The target is a SnoaL-like domain-containing protein: MVDDQVSRNLKGMDDLDFTGWNRADWDGVFAHHHTDDVLVDWKGQPPTRGVREHIDAMKAYVASVGGTPPQITSHPIAFGSGEWTCVIGEFEGGGRMVTVAKWHDGAIAEEYIWA

The starting binder is a nanobody, numbered sequentially along its chain: QVQLVESGGGLVQPGGSLRLSCAASGFDIRYYFMNWVRQPPGKGLEWVSDISPSLGLTTYVDSVEGRFTIIRDNDKKMVYLQMTSLKTEDTAVYYCAKDYFSRGRERLDHEGQGTQVTVSS

Structure prediction before any mutation:
């Protein structure tokens, strides 16, 4: 059967990046797509545990790059299997990231980022 | 300024088809969830369908699944609702709208005047 779970989670990734991240909606849409105890492993950075710690780290990063989140303009590659999704995001002005996420009940429980 | 202009409604018999259009201006639809909502006679707004920004993933209310198709054309800044197998209960004013997915569908709103669809024998 087609895995409706993957489709729902990929819609969540679109919303997380285009609404949550791009608009810096940390306590709203951004938080909504993560579990309370989410593990985030952004390669080259210390990992965080907890959605509040993740948000604090993202706010600090955004401050370090001028106060505006680097804008994501597309997800040209996206797929998933079971509880997992893999998405490539493209940034305005160039640059790409890969996000691999494990989902639990429609929210990201584990997030691995290469940027 | 943000504008959404709906068109394509009309009178149609049960079992018929219509294609609604939504012309967007003042923002870039490629970065937003786009939605169709409807207001049946004497009732409140009812969410119908959405389509996600980049991936184009769609969801439909159960009553229209398999009959309606939401389509976005980012280059033309258009959103469409292709309706088939229309039923009398589909009679409503139809509106397009942005930004519902994670905000939930409990507080629906709209920006345009809408387009009337009447399904009658």
């Amino acid at each position: 059967m087609v895995d409706d779970q993957v489709s729902r989670n990929l819609k969540g990734m679109d919303d997380l990046d285009f609404t949550g991240w791009n608009r810096a909606d940390w306590d709203g849409v951004f938080a909504h797509h993560h579990t309370d105890d989410v593990l985030v492993d952004w390669k080259g950075q210390p990992p965080t545990r907890g959605v509040r710690e993740h948000i604090d780290a993202m706010k600090a990063y955004v401050a370090s790059v001028g106060g505006t989140p680097p804008q994501i303009t597309s997800h040209p590659i996206a797929f998933g299997s079971g509880e997992w999704t893999c998405v490539i995001g493209e940034f305005e002005g160039g640059g790409r990231m890969v996000t691999v996420a494990k989902w639990h009940d429609g929210a990201i429980a584990e997030e691995y980022i290469w940027a | 300024q943000v504008q959404l202009v709906e068109s394509g409604g009309g009178l149609v018999q049960p079992g018929g088809s219509l294609r609604l259009s939504c012309a967007a201006s003042g923002f870039d639809i490629r970065y937003y969830f786009m939605n169709w909502v409807r207001q049946p006679p004497g009732k409140g707004l009812e969410w119908v369908s959405d389509i996600s920004p980049s991936l184009g993933l769609t969801t439909y209310v159960d009553s229209v699944e398999g009959r309606f198709t939401i389509i976005r054309d980012n280059d033309k800044k258009m959103v469409y609702l292709q309706m088939t197998s229309l039923k009398t209960e589909d009679t409503a004013v139809y509106y397009c709208a942005k930004d519902y997915f994670s905000r939930g569908r409990e507080r629906l709103d709209h920006e345009g005047q809408g387009t009337q669809v009447t399904v009658s024998s």

All structures and effects described here are computed predictions, assessed where the two proteins meet, rather than measurements.

We begin with Y31I, in the nanobody's first binding loop, CDR1, where the tyrosine rests against the target's F18 and T73. The mutation is expected to hurt badly, and the variant has no reliable pose. Isoleucine is hydrophobic, but it probably cannot replace a broad ring beside F18. The starting design remains the incumbent, our best so far.

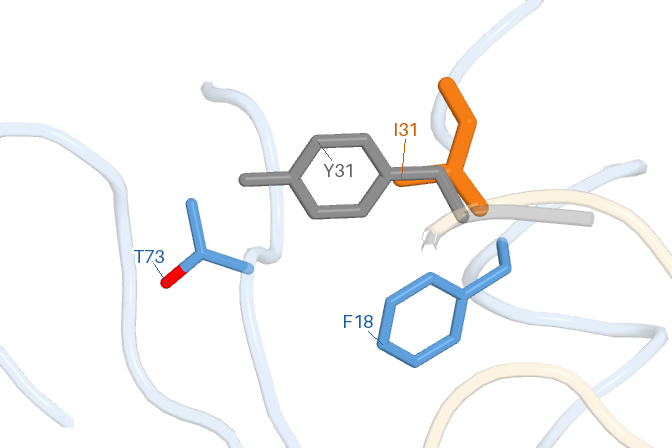
Y31I beside target F18 and T73, with the old side chain gray, the new one orange and target residues blue. These views use one predicted model apiece and draw its polar contacts as dashes; only those that persist from model to model count as bonds in the text.

In CDR2, S54T alters a serine that touches target F18 and S74, hydrogen-bonds to the backbone of H75, and bonds through its own backbone to D14. The predicted loss is large, leaving the binder's placement uncertain. There may be no room for threonine's extra methyl group.

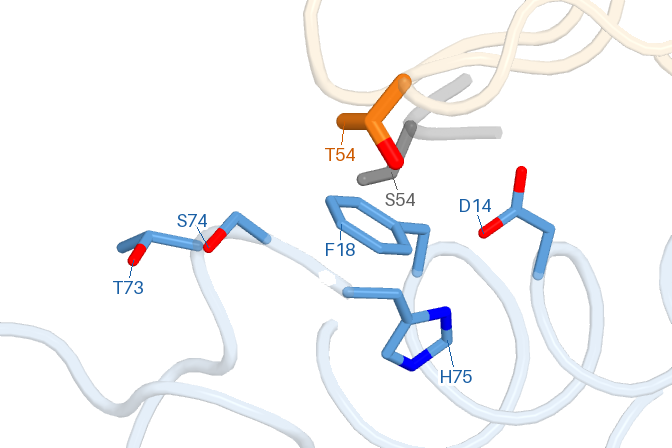
S54T laid onto the incumbent's pose, with target D14, F18, T73, S74 and H75.

Back in CDR1, F33Y adds a hydroxyl to a ring that lies against target K11 and D15. This is expected to hurt severely. No convincing complex emerges, perhaps because the hydroxyl crowds its neighbors or is buried without a partner.

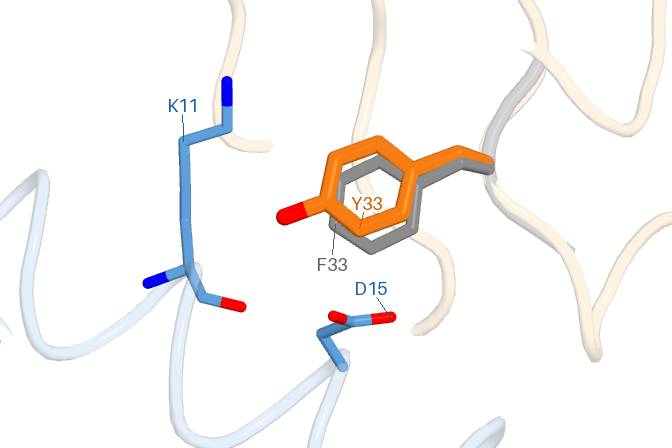
F33Y laid onto the incumbent's pose, with target K11 and D15.

Now consider L57I, where the CDR2 leucine leans on L10 and K11 in a target helix. Here we get a predicted gain. Isoleucine touches the same residues, so the contacts alone do not explain it, though its branching may fit the helix better. This variant becomes the incumbent, and L57I is carried forward.

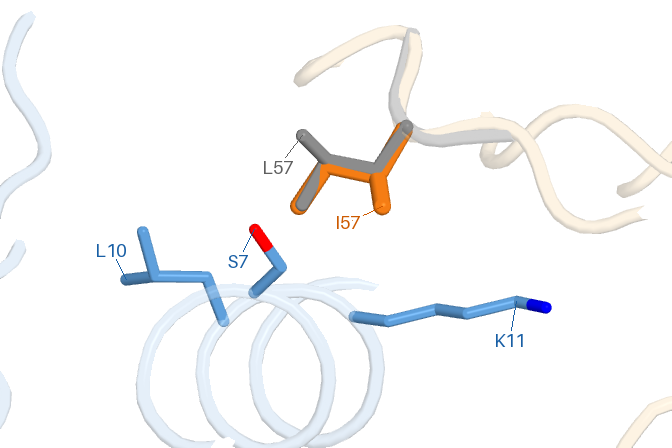
L57I with target S7, L10 and K11.

Next door, G56R replaces a glycine that only grazes target D14. The result is a large predicted loss, with no dependable pose. The loop may need glycine's backbone freedom to turn, or arginine may simply be too big.

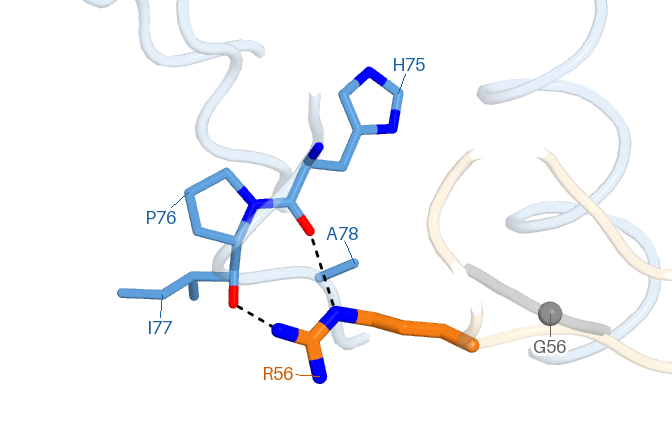
G56R with target H75, P76, I77 and A78.

S52A takes the hydroxyl from a CDR2 serine that sits against target D14 and hydrogen-bonds to it. Removing it is expected to hurt greatly. The binder can no longer be placed with confidence, which suggests that the bond to this aspartate helps anchor the loop.

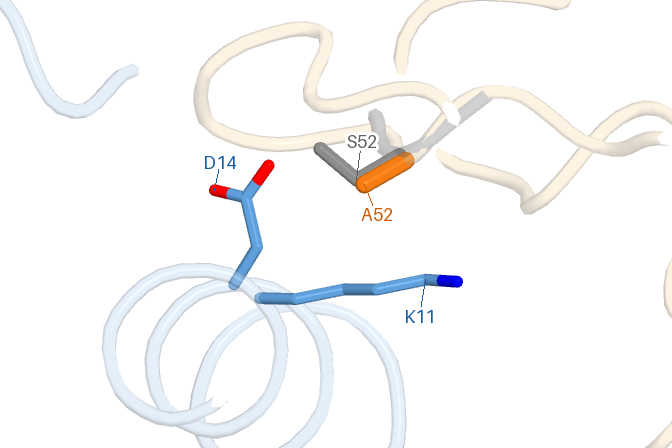
S52A laid onto the incumbent's pose, with target K11 and D14.

On the strand leaving CDR2, T59W changes a threonine that hydrogen-bonds to target K11. A heavy loss is predicted. Tryptophan lies against target R8 and K11, but the hydrogen bond is gone, and binder S54 loses touch with target S74. The lysine seems better served by a small polar partner than by a large ring.

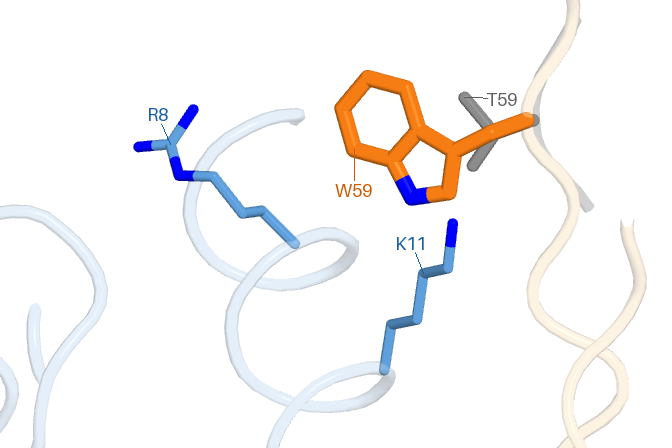
T59W with target R8 and K11.

S54V returns to the serine nestled among target D14, F18, S74 and H75. It brings a large predicted loss and no trustworthy pose. Valine and threonine both branch close to the backbone, and threonine keeps a hydroxyl, so crowding is the likelier shared cause.

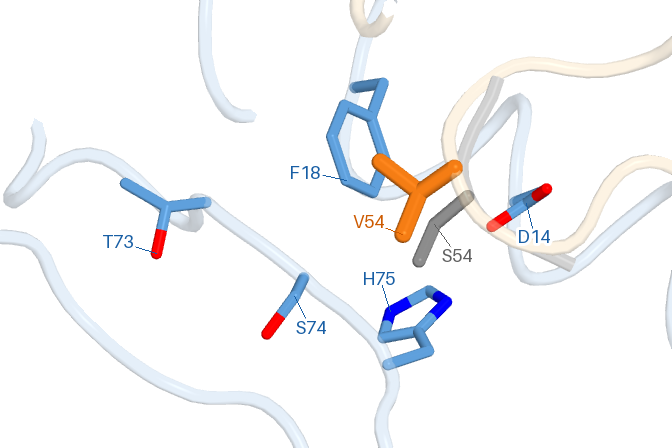
S54V laid onto the incumbent's pose, with target D14, F18, T73, S74 and H75.

With S52N, an amide replaces the hydroxyl that bonds to target D14. This is expected to hurt. The nanobody adopts a different pose, in which its N52 hydrogen-bonds to target D41 and touches Y112. The longer side chain may not fit the original arrangement around D14.

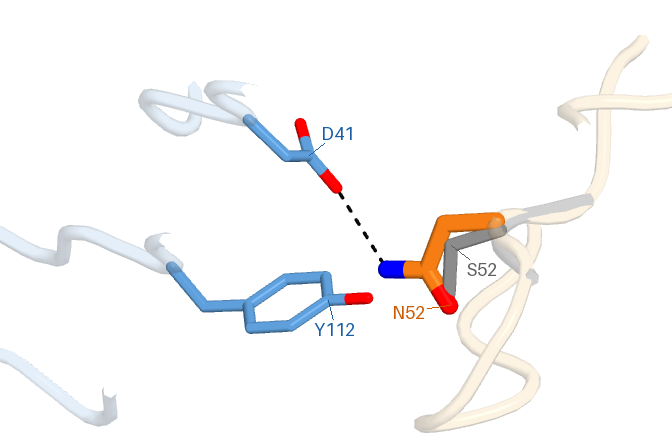
S52N with target D41 and Y112, the incumbent laid onto the new pose.

At the tip of CDR2, L55D changes a leucine that contacts target L10, D14, H75 and A78, while its backbone bonds to D14. The predicted loss is severe, and the pose is unresolved. Aspartate probably gives up hydrophobic packing while bringing a negative charge near D14.

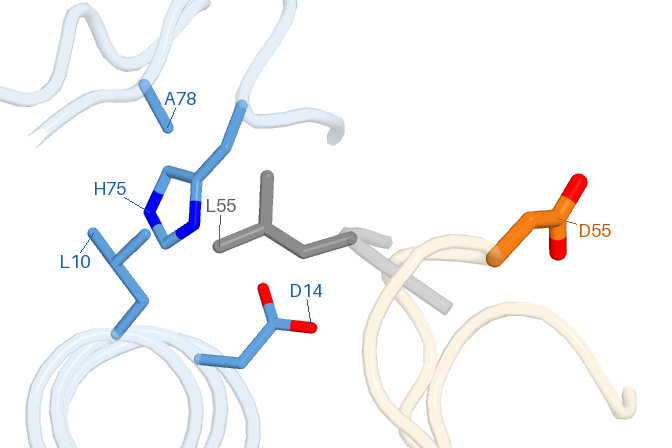
L55D laid onto the incumbent's pose, with target L10, D14, H75 and A78.

What about S52G, which removes the whole side chain from the serine bonded to target D14? We see a large predicted loss, without a credible pose. Like alanine, glycine offers the aspartate no hydroxyl, and it may also loosen the loop.

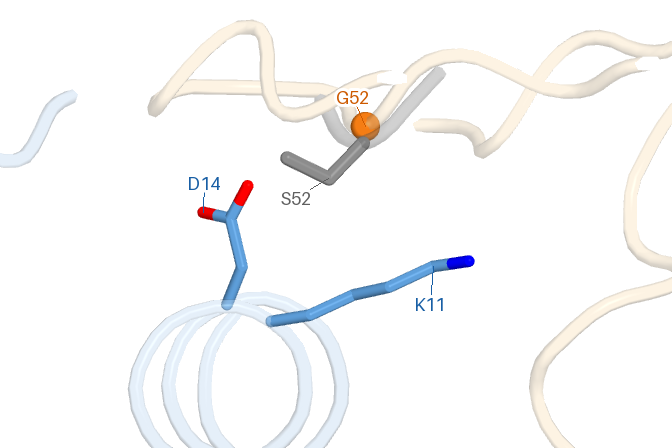
S52G with target K11 and D14.

L55H puts a polar ring where leucine spans target L10, D14, H75 and A78. It is expected to hurt considerably. Histidine keeps contact with H75 and A78 and bonds to the H75 backbone, but lets go of L10 and D14. Elsewhere, binder F33 picks up target D14, and binder S54 trades packing against target S74 for H75. These additions apparently cannot make up for leucine's fit against the helix.

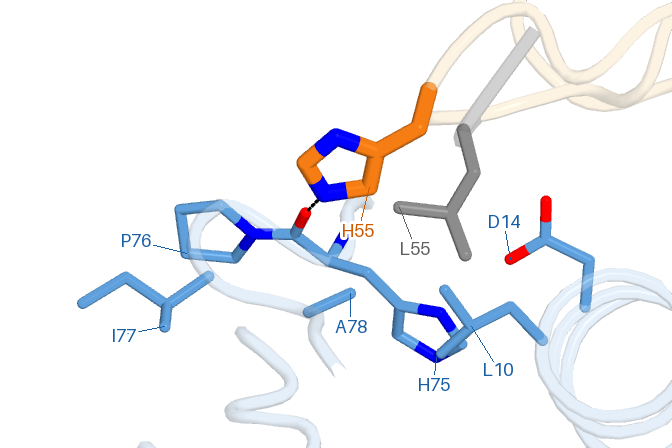
L55H with target L10, D14, H75, P76, I77 and A78.

L55N swaps that same leucine, between target L10 and A78, for an amide of similar size. The variant shows a steep predicted loss, and its placement is in doubt. Size alone seems insufficient on a patch that likely wants a nonpolar surface.

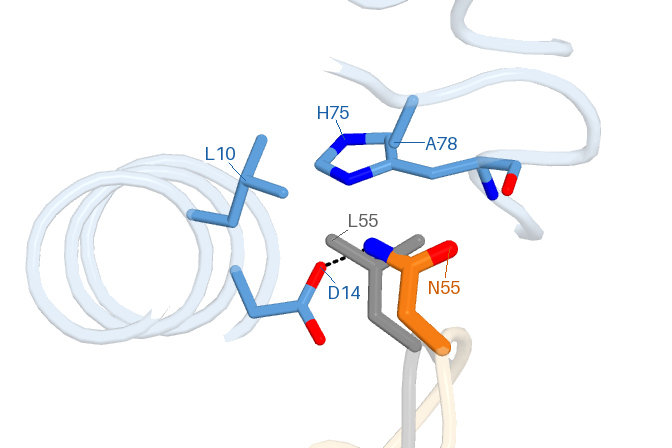
L55N with target L10, D14, H75 and A78.

S52D gives us a carboxylate in place of the serine hydroxyl at target D14. This is expected to hurt sharply. No reliable complex results, plausibly because aspartate is larger, cannot donate the hydrogen bond and repels D14. Taken together, the mutations here point to a need for a very small donor.

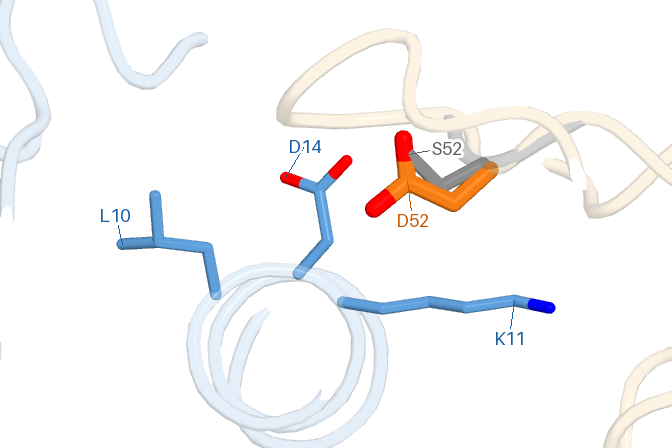
S52D laid onto the incumbent's pose, with target L10, K11 and D14.

L55F brings an aromatic ring to the leucine's place among target L10, D14, H75 and A78. A large loss is predicted, with no settled pose. Since phenylalanine is also hydrophobic, this spot appears to select for leucine's shape as well as its greasiness.

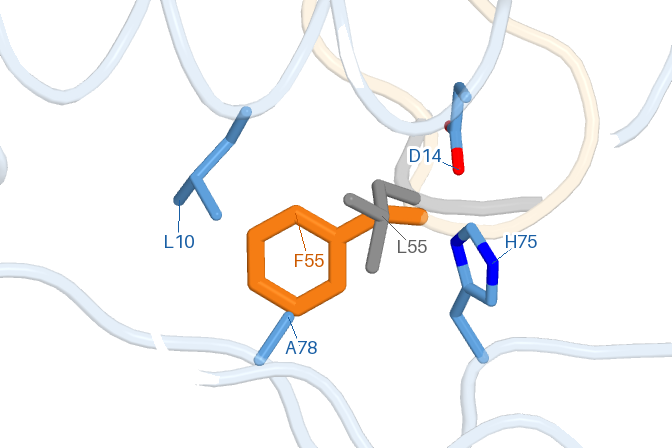
L55F with target L10, D14, H75 and A78.

Over in CDR1, I29F replaces an isoleucine that makes no lasting contact with the target. The mutation is expected to help, giving us a new incumbent. Phenylalanine has no consistent target contact either, but binder R103, in CDR3, now rests against target T19. The effect is probably indirect: the ring may pack within the nanobody and adjust how its loops sit.

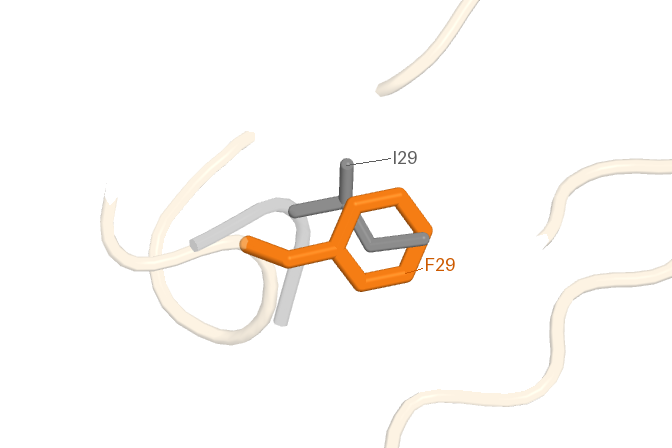
I29F, with no target residue close enough to be drawn.

Our best design therefore carries I29F/L57I, a large predicted gain over the start, and its interface is modelled with confidence: QVQLVESGGGLVQPGGSLRLSCAASGFDFRYYFMNWVRQPPGKGLEWVSDISPSLGITTYVDSVEGRFTIIRDNDKKMVYLQMTSLKTEDTAVYYCAKDYFSRGRERLDHEGQGTQVTVSS

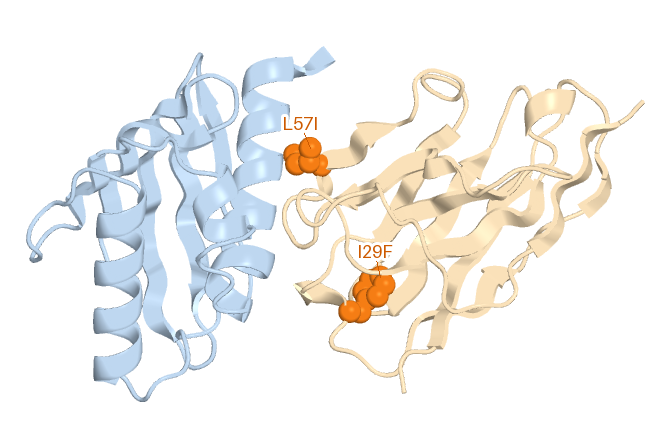
The final complex, with the target pale blue, the binder pale orange and the I29F/L57I side chains as orange spheres.

So what does this target want from a binder? The predictions favor a closely fitted CDR2 around target D14. On the binder, that means serine at 52 to donate a hydrogen bond, a small unbranched serine at 54, glycine at 56, and leucine at 55 to reach between target L10 and A78. They prefer isoleucine to leucine at 57, against target L10 and K11, and phenylalanine to isoleucine at 29, behind the contact surface.

They also favor keeping the binder's aromatic Y31 against target F18, its F33 against target K11 and D15, and its small polar T59 bonded to K11. The modelled interface includes salt bridges from binder D50 to target K11, binder D99 to target R23 and binder R103 to target D25, although no variant tests these directly.

What the predictions discourage is added bulk at binder positions 52, 54, 56 and 59, losing the hydroxyl at 52 or adding one at 33, giving up the ring at 31, and polar, acidic or aromatic side chains at 55.